# A nanobody against a putative Rho GTPase

An arginine on a β-strand, flanked by two tyrosines and lying between helices, marked the site on the target, a putative eukaryotic Rho GTPase. Structures and outcomes alike were computed, with no assay behind any comparison.

Target sequence: MKTIKCTVLGDGGVGKTSLIVTYTTDVFPDEYIPTCIIDFSKIVLIEKTPVDLKLCDFAKYTDYDRINRLIYQNTDVFVLCFSLVSHTSLDNIVTKWKPEVAYNFPNVPCLLVGTKLDLKYDKNTINKLTTKATHVITTEEGLDAAKSIGAYRYIECSALSQVNLENVFNEAIKIVLAQKSNN

Starting nanobody: QVQLQESGGGLVQPGGSLRLSCAASGFTLIIETMGWFRQAPGKEREFVAASSRSDGSTNYADSVKGRFTISTDNAKNTVYLQMNSLNSGDTAVYYCAATRFIVGAYPSPKYYDYWGQGTQVTVSS

Predicted structure:
């Protein structure tokens, strides 16, 4: 059975840990889960192929670049997450997260994932963003970012409602399997 | 990498029908959405229709809804465009296009990575 390492990156507060926990347990966490380093594993069937999917979430070692590189070792695919209700989190994908992985791991594919899709249509959220002279991130803005960073896919999802949740990781697995078949 | 080959264009009378096909070859696993654009002389390339693999969704430009139908044969990596009730406004070069993204509601050519060479459709009386 093939093992695939998927490392989930993005600003704190975009919901990386909730995404991983809900995907692996089918239960949305009620409480904040402090993230230092989290390893999760799930066996996934993709077109008759069983895959041991290892999920890594990392949030707290930004001051120690050498430790960060050790945590990223052997990553087969990066899932770069931003929040659909935070332009800063998307800007940081383009200016911080993608450049870091591209510099250190230029041949590892990435996906771009917009989280908190359930809030994108929430009236209270939209009103709060309008009060701050900003708006929810449109799908076109996400697609533009995905194209600019060379992402293999762009997916909008919600851990709360589980919309597209499985699709994020199914697509990550498919890209890795496709690359390995070209070897 | 990915190559797209259109076929099925030609000359047709108003009210007539044509069926275009587009076959993808090469590294086709990357393709998520296949679709059609068209370009009349002196005009910008415009969206016609698209179909996405993962959710099976289809999208059409308003000018062709009800007259054109997009369909796929995923085993052959082929997309089809059935064009019915053709009129002179449908005269154009039709381009097959493909992308790694789900872009059905966002019909900009900038999101499509791969393009065919085009096939001429001419509607004349």
């Amino acid at each position: 059975m093939k093992t695939i390492k998927c490392t989930v990156l993005g600003d704190g507060g975009v919901g990386k840990t909730s995404l991983i926990v809900t995907y692996t347990t089918d239960v949305f966490p009620d409480e904040y889960i402090p993230t230092c380093i989290i390893d999760f594993s799930k066996i996934v069937l993709i077109e008759k192929t069983p895959v041991d999917l290892k999920l890594c979430d990392f949030a707290k070692y930004t001051d120690y670049d050498r430790i960060n590189r050790l945590i990223y070792q052997n990553t087969d695919v990066f899932v770069l997450c931003f929040s659909l209700v935070s332009h800063t989190s998307l800007d940081n994908i383009v200016t911080k997260w993608k450049p870091e992985v591209a510099y250190n791991f230029p041949n590892v594919p990435c996906l771009l994932v917009g989280t908190k899709l359930d809030l994108k249509y929430d009236k209270n959220t939209i009103n709060k963003l309008t009060t701050k002279a900003t708006h929810v991130i449109t799908t076109e803005e996400g697609l533009d970012a995905a194209k600019s960073i060379g992402a293999y896919r762009y997916i909008e999802c919600s851990a709360l409602s589980q919309v597209n949740l499985e699709n994020v990781f199914n697509e990550a697995i498919k890209i890795v399997l496709a690359q390995k078949s070209n070897n | 990498q990915v190559q797209l080959q259109e076929s099925g264009g030609g000359l047709v009378q108003p009210g007539g029908s044509l069926r275009l096909s587009c076959a993808a070859s090469g590294f086709t696993l990357i393709i998520e959405t296949m679709g059609w654009f068209r370009q009349a002389p002196g005009k910008e390339r415009e969206f016609v229709a698209a179909s996405s693999r993962s959710d099976g969704s289809t999208n059409y430009a308003d000018s062709v809804k009800g007259r054109f139908t997009i369909s796929t044969d995923n085993a052959k990596n082929t997309v089809y465009l059935q064009m019915n009730s053709l009129n002179s406004g449908d005269t154009a070069v039709y381009y097959c296009a493909a992308t790694r993204f789900i872009v059905g509601a966002y019909p900009s050519p900038k999101y499509y990575d791969y393009w065919g060479q085009g096939t001429q459709v001419t509607v004349s009386s």

Numbering is sequential along each chain, not by an antibody scheme; here, residues numbered above 125 belong to the target. Initially, the nanobody's CDR1 loop reached from Tyr152 and Arg153 to the helix bearing Ala178, while CDR3 met the same strand and the helix running from Thr139 to Lys147.

## L29F + A105N

The modelled interaction got stronger with L29F + A105N, and this mutant became the running best. Binder Leu29 had touched only Ala178, whereas phenylalanine also reached Lys174 and Ile175 and made a backbone hydrogen bond to Arg153. Elsewhere, Glu32 no longer sat near the like-charged Glu171, and Val103 left Leu143. Position 105 made no lasting contact either way, so wider coverage of the helix was the likelier cause, although neither swap was tested alone.

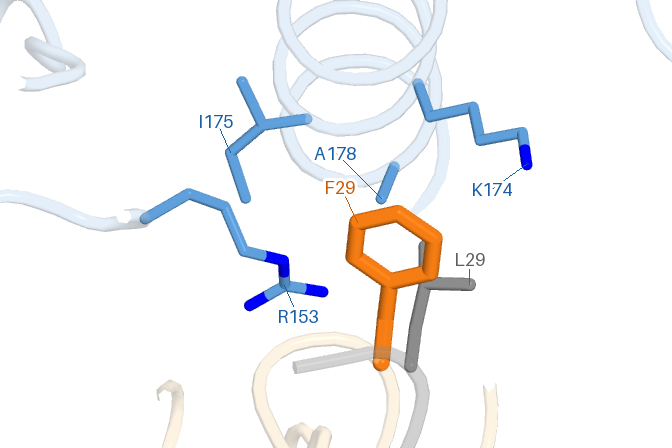
L29F beside target Arg153, Lys174, Ile175 and Ala178, with the old side chain gray, the new one orange and the target blue. These views use one predicted model apiece and draw its polar contacts as dashes; some don't hold up in repeat predictions, and the text doesn't count them.

## I102M + Y111R

I102M + Y111R made the modelled interaction much weaker. Binder Tyr111 had rested against Leu143 and Asp144, hydrogen-bonding to Asp144 and the Glu140 backbone, while Ile102 only grazed Leu143. The mutant could not be placed reliably. Arginine might seem suited to this acidic patch, but perhaps could not replace the ring's packing.

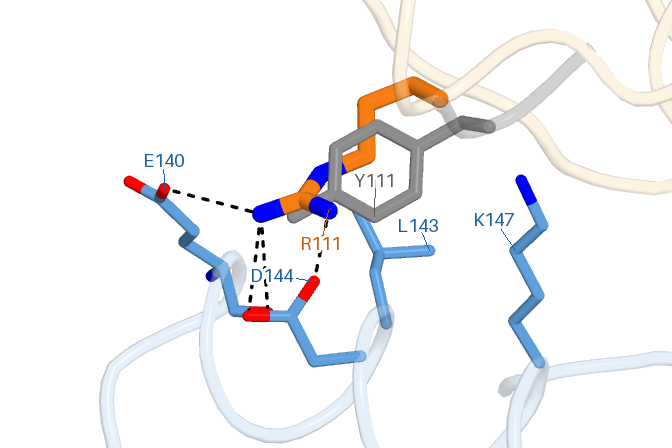
Y111R beside target Glu140, Leu143, Asp144 and Lys147.

## F27L + F29L

With F27L + F29L, the modelled interaction weakened. Binder position 27 still touched Asn182, but Leu29 kept only Ala178, giving up Lys174, Ile175 and the backbone bond to Arg153. This suggested that the helix was better served by a broad ring at 29.

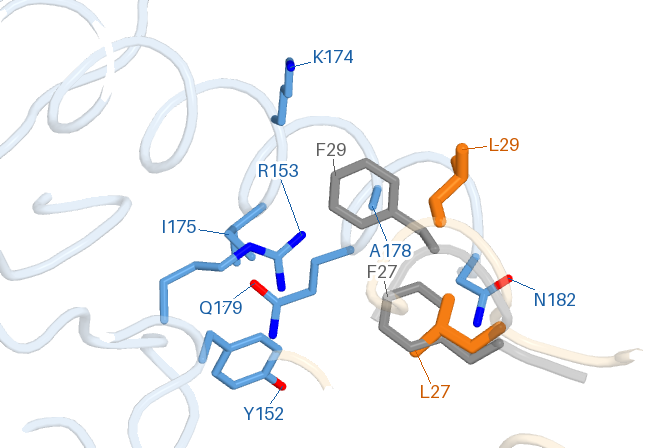
F27L + F29L near target Arg153, Lys174, Ile175, Ala178 and Asn182.

## I30Y + R100I

The I30Y + R100I mutant had a far weaker modelled interaction. Binder Ile30 and Arg100 had both leaned on Tyr152 and formed backbone hydrogen bonds to Arg153. Arg100 also bonded to the Ala151 backbone, which an isoleucine side chain cannot do. No dependable complex emerged, and either swap could have been responsible.

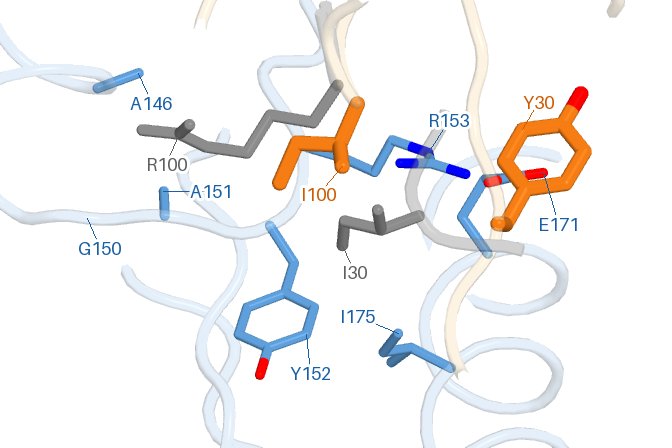
I30Y + R100I laid onto the earlier design's pose, near target Ala151, Tyr152 and Arg153.

## F29W + T99S

F29W + T99S strengthened the modelled interaction, and both swaps were carried forward. Binder Trp29 retained Ile175, Ala178 and the backbone bond to Arg153 but lost Lys174, while Val103 returned to Leu143. Neither residue at 99 engaged the target steadily. The larger indole may have covered the nonpolar patch better, or serine may have adjusted CDR3; the contacts did not settle which.

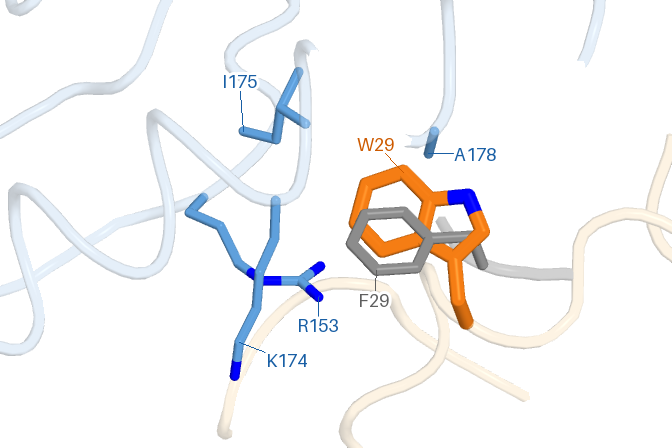
F29W beside target Arg153, Lys174, Ile175 and Ala178.

## E32W

After E32W, the modelled interaction was much weaker. Binder Glu32 had merely brushed Arg153, yet the mutant had no trustworthy placement. Lost contacts explained little; possibly there was no room for an indole.

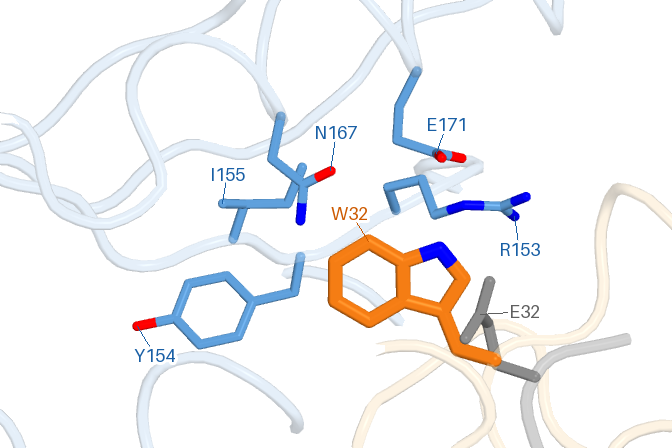
E32W near target Arg153, Tyr154 and Glu171.

## F27T + I30Y

Combining F27T + I30Y weakened the modelled interaction greatly. Binder Phe27 had lain against Ala178 and Asn182, whereas threonine scarcely reached Asn182. Tyr30 preserved isoleucine's contact with Tyr152 and its backbone bond to Arg153. The visible loss was therefore at 27, although extra bulk at 30 may have carried a cost that the contacts did not reveal.

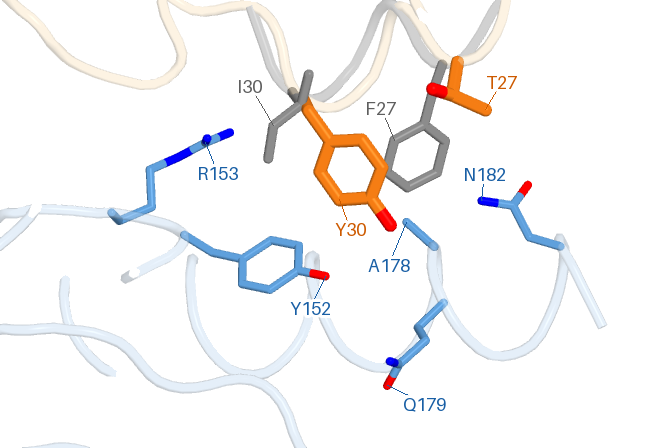
F27T + I30Y near target Tyr152, Arg153, Ala178 and Asn182.

## Y106P

Y106P gave a weaker modelled interaction. Binder Tyr106 had covered Thr139, Glu140 and Leu143, and proline held none of them. Val103 also lost Leu143, though Tyr111 gained Glu140. Proline probably lacked the reach to cover this helix and may have bent the loop.

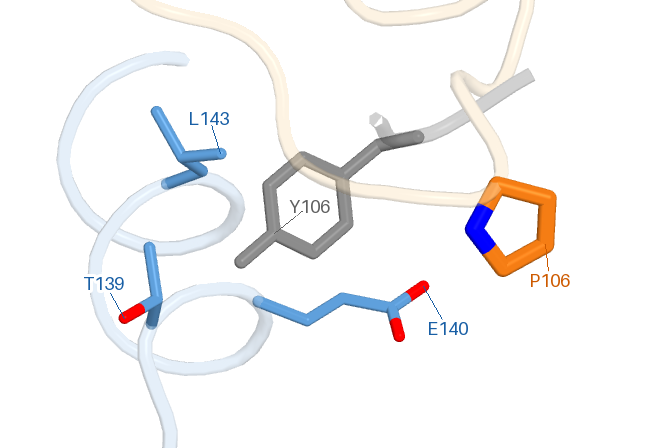
Y106P beside target Thr139, Glu140 and Leu143.

## R100Y

The single swap R100Y left the modelled interaction far weaker, with no reliable arrangement of the two proteins. Binder Arg100 had lain along Tyr152 while bonding to the Ala151 backbone. A rigid ring presumably could not reproduce that combination of flexible stem and hydrogen-donating tip.

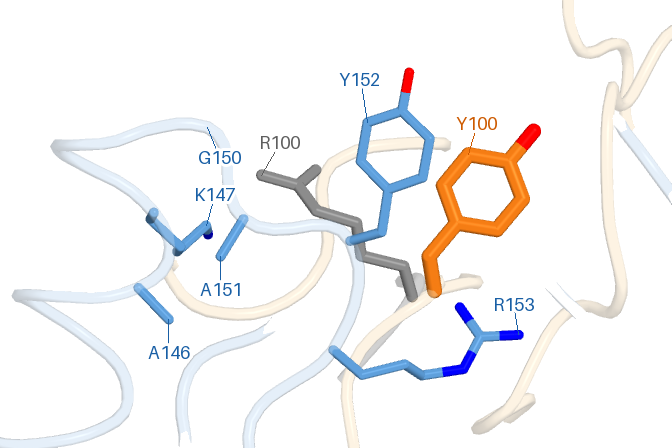
R100Y near target Gly150, Ala151, Tyr152 and Arg153.

## R100N + F101Y

R100N + F101Y weakened the modelled interaction. Binder Asn100 kept the backbone bond to Arg153 but lost Tyr152 and Ala151. Tyr101 retained phenylalanine's contacts with Leu143, Ala146, Lys147, Arg153 and Tyr154 and added a hydrogen bond to the Ala151 backbone, while Asp113 gained a salt bridge to Lys147. These additions apparently did not make up for the shorter side chain at 100, though the new hydroxyl may have had its own cost.

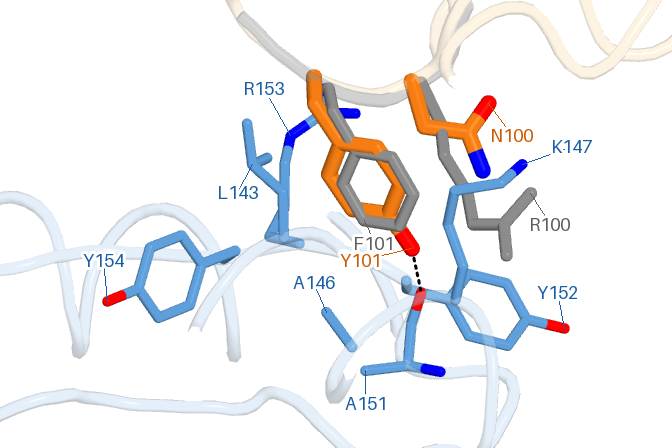
R100N + F101Y among target Leu143, Lys147, Ala151, Tyr152 and Tyr154.

## F101M + Y106T

For F101M + Y106T, the modelled interaction was much weaker and the binding geometry uncertain. Both binder rings had touched Leu143, with Phe101 lodged between helix and strand. Flexible methionine and short threonine probably offered too little flat surface, but their effects could not be separated.

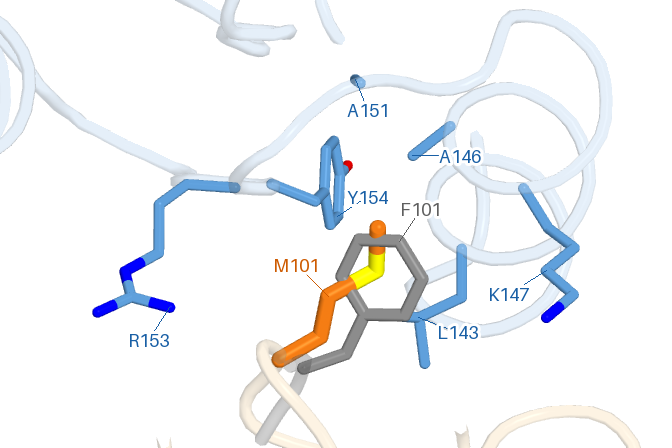
F101M among target Leu143, Ala146, Lys147, Arg153 and Tyr154.

## F27S + K110D

F27S + K110D left the modelled interaction essentially unchanged, and the running best stood. Binder Ser27 lost Ala178 and only skimmed Asn182. Asp110 gave up lysine's salt bridge to Asp144 but kept the backbone bond to Lys147. Neither original side chain seemed essential, which cast suspicion on Tyr30 in the earlier F27T + I30Y mutant.

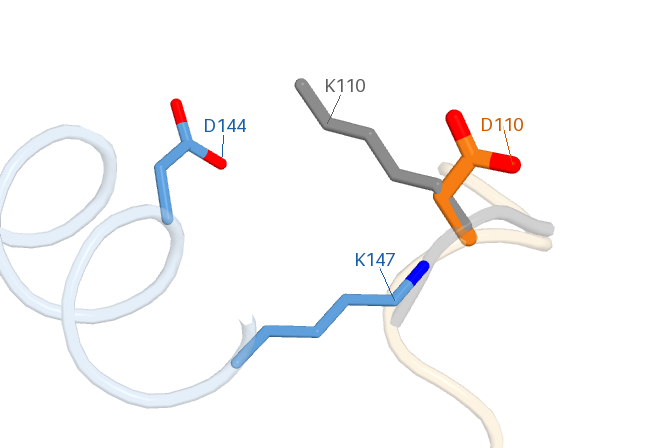
K110D beside target Asp144 and Lys147.

## F27G + W29D

With F27G + W29D, the modelled interaction became far weaker. Binder Gly27 lost both Ala178 and Asn182, while Asp29 kept Ala178 but lost Ile175 and the backbone bond to Arg153. Since serine had been tolerated at 27, a small charged group facing the nonpolar patch was the likelier problem.

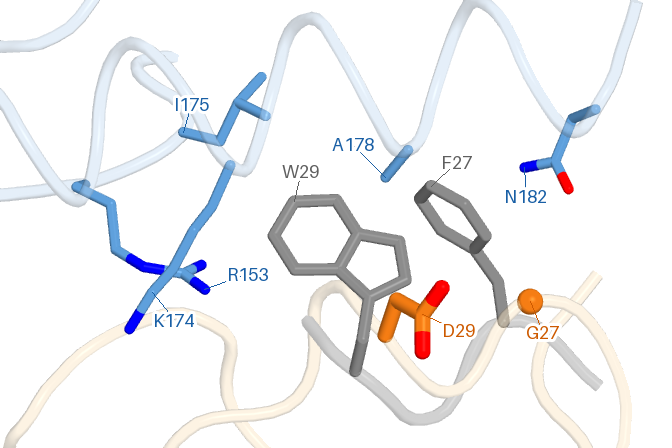
F27G + W29D near target Arg153, Ile175, Ala178 and Asn182.

## I30V + F101W

I30V + F101W sharply weakened the modelled interaction, leaving no credible docked structure. Valine shortened the binder side chain that had met Tyr152, and tryptophan enlarged the one between Leu143 and Tyr154. Both swaps were chemically conservative, suggesting that at least one position demanded a close fit.

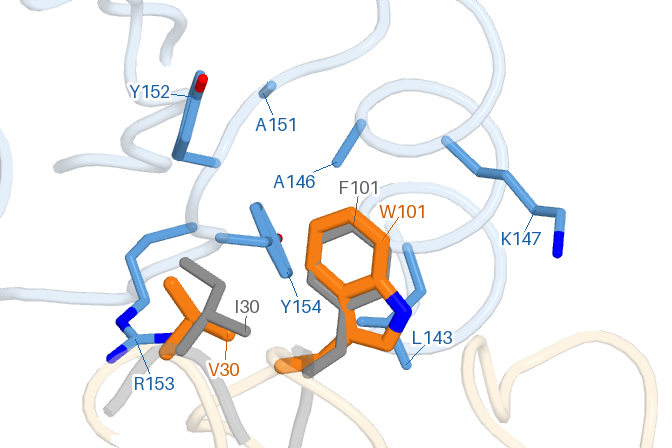
I30V + F101W among target Leu143, Tyr152, Arg153 and Tyr154.

## Y111G

Y111G produced a much weaker modelled interaction, and the nanobody's position became uncertain. Glycine removed both the ring that had touched Leu143 and the hydroxyl available to Asp144. This supported a real role for binder Tyr111, although added loop flexibility could have contributed.

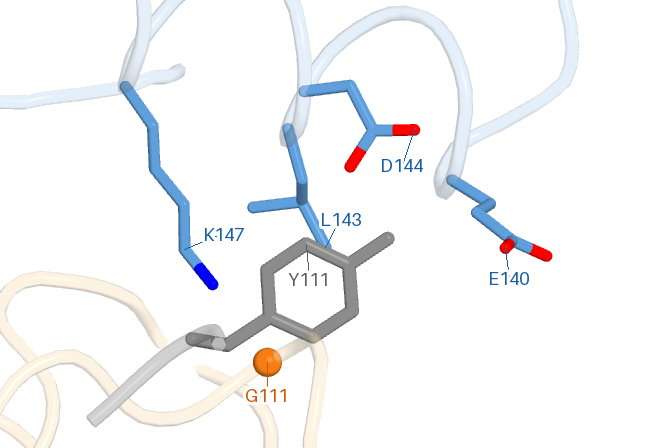
Y111G beside target Glu140, Leu143, Asp144 and Lys147.

## G104T

G104T made the modelled interaction stronger and joined the running best. Neither glycine nor threonine touched the target steadily, but nearby binder Tyr106 gained a hydrogen bond to Thr139. Threonine restricts the backbone more than glycine does, so it may have helped by steadying CDR3.

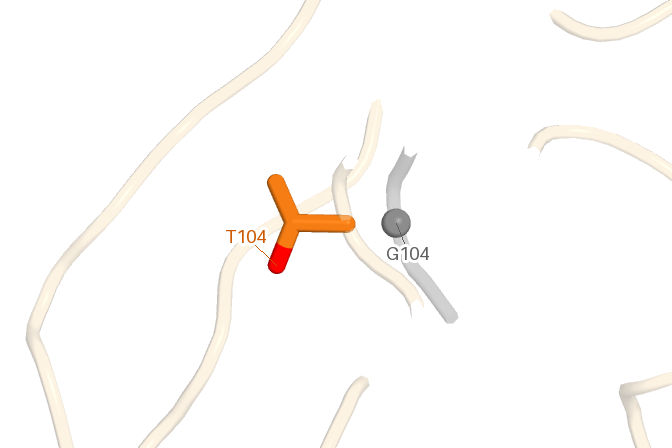
G104T, with no target residue close enough to be drawn.

## F27A + E32L

F27A + E32L made no appreciable difference to the modelled interaction and was not kept. Binder Ala27 lost Asn182. In the running best, Glu32 formed a salt bridge with Arg153 but sat near the like-charged Glu171; leucine simply rested against Arg153. Losing an attraction and a repulsion together may have evened out.

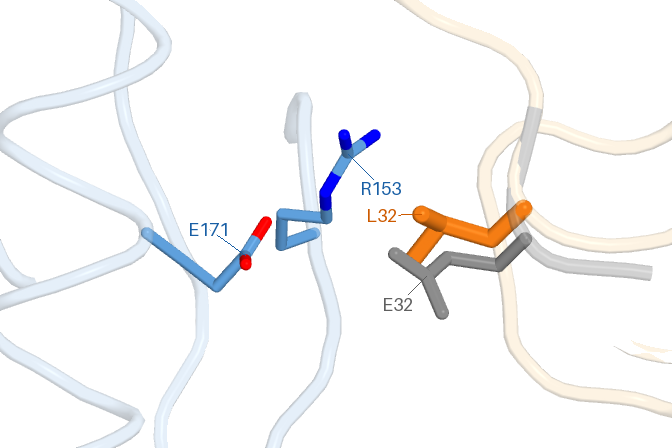
E32L beside target Arg153 and Glu171.

## L29W + T99S + G104T + A105N

The best design overall carried these four swaps. Its complex was predicted with confidence, and its modelled interaction was far stronger than that of the starting nanobody.

Final nanobody: QVQLQESGGGLVQPGGSLRLSCAASGFTWIIETMGWFRQAPGKEREFVAASSRSDGSTNYADSVKGRFTISTDNAKNTVYLQMNSLNSGDTAVYYCAASRFIVTNYPSPKYYDYWGQGTQVTVSS

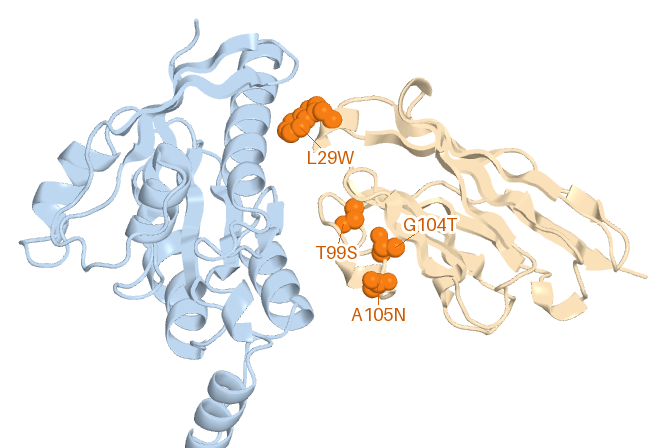
The final complex, with the target pale blue, the binder pale orange and side chains that differ from the start as orange spheres.

Along the target's strand, the predictions favored backbone hydrogen bonds to Arg153 from binder Ile30 and Arg100, with both side chains against Tyr152 and the arginine reaching the Ala151 backbone. On either side they favored aromatic rings: Trp29 over Tyr152, Ile175 and Ala178, Phe101 between Leu143 and Tyr154, and Tyr106 and Tyr111 around Leu143, hydrogen-bonded to Thr139 and Asp144 respectively. Threonine was preferred to glycine at 104 despite making no steady contact.

Binder positions 27 and 110 appeared permissive, and 32 accepted leucine in a paired swap. The predictions argued against tryptophan at 32, tyrosine at 100, proline at 106 and glycine at 111. Less directly, paired swaps warned against a smaller or acidic residue at 29, a shorter one at 100, and resizing Ile30 or Phe101.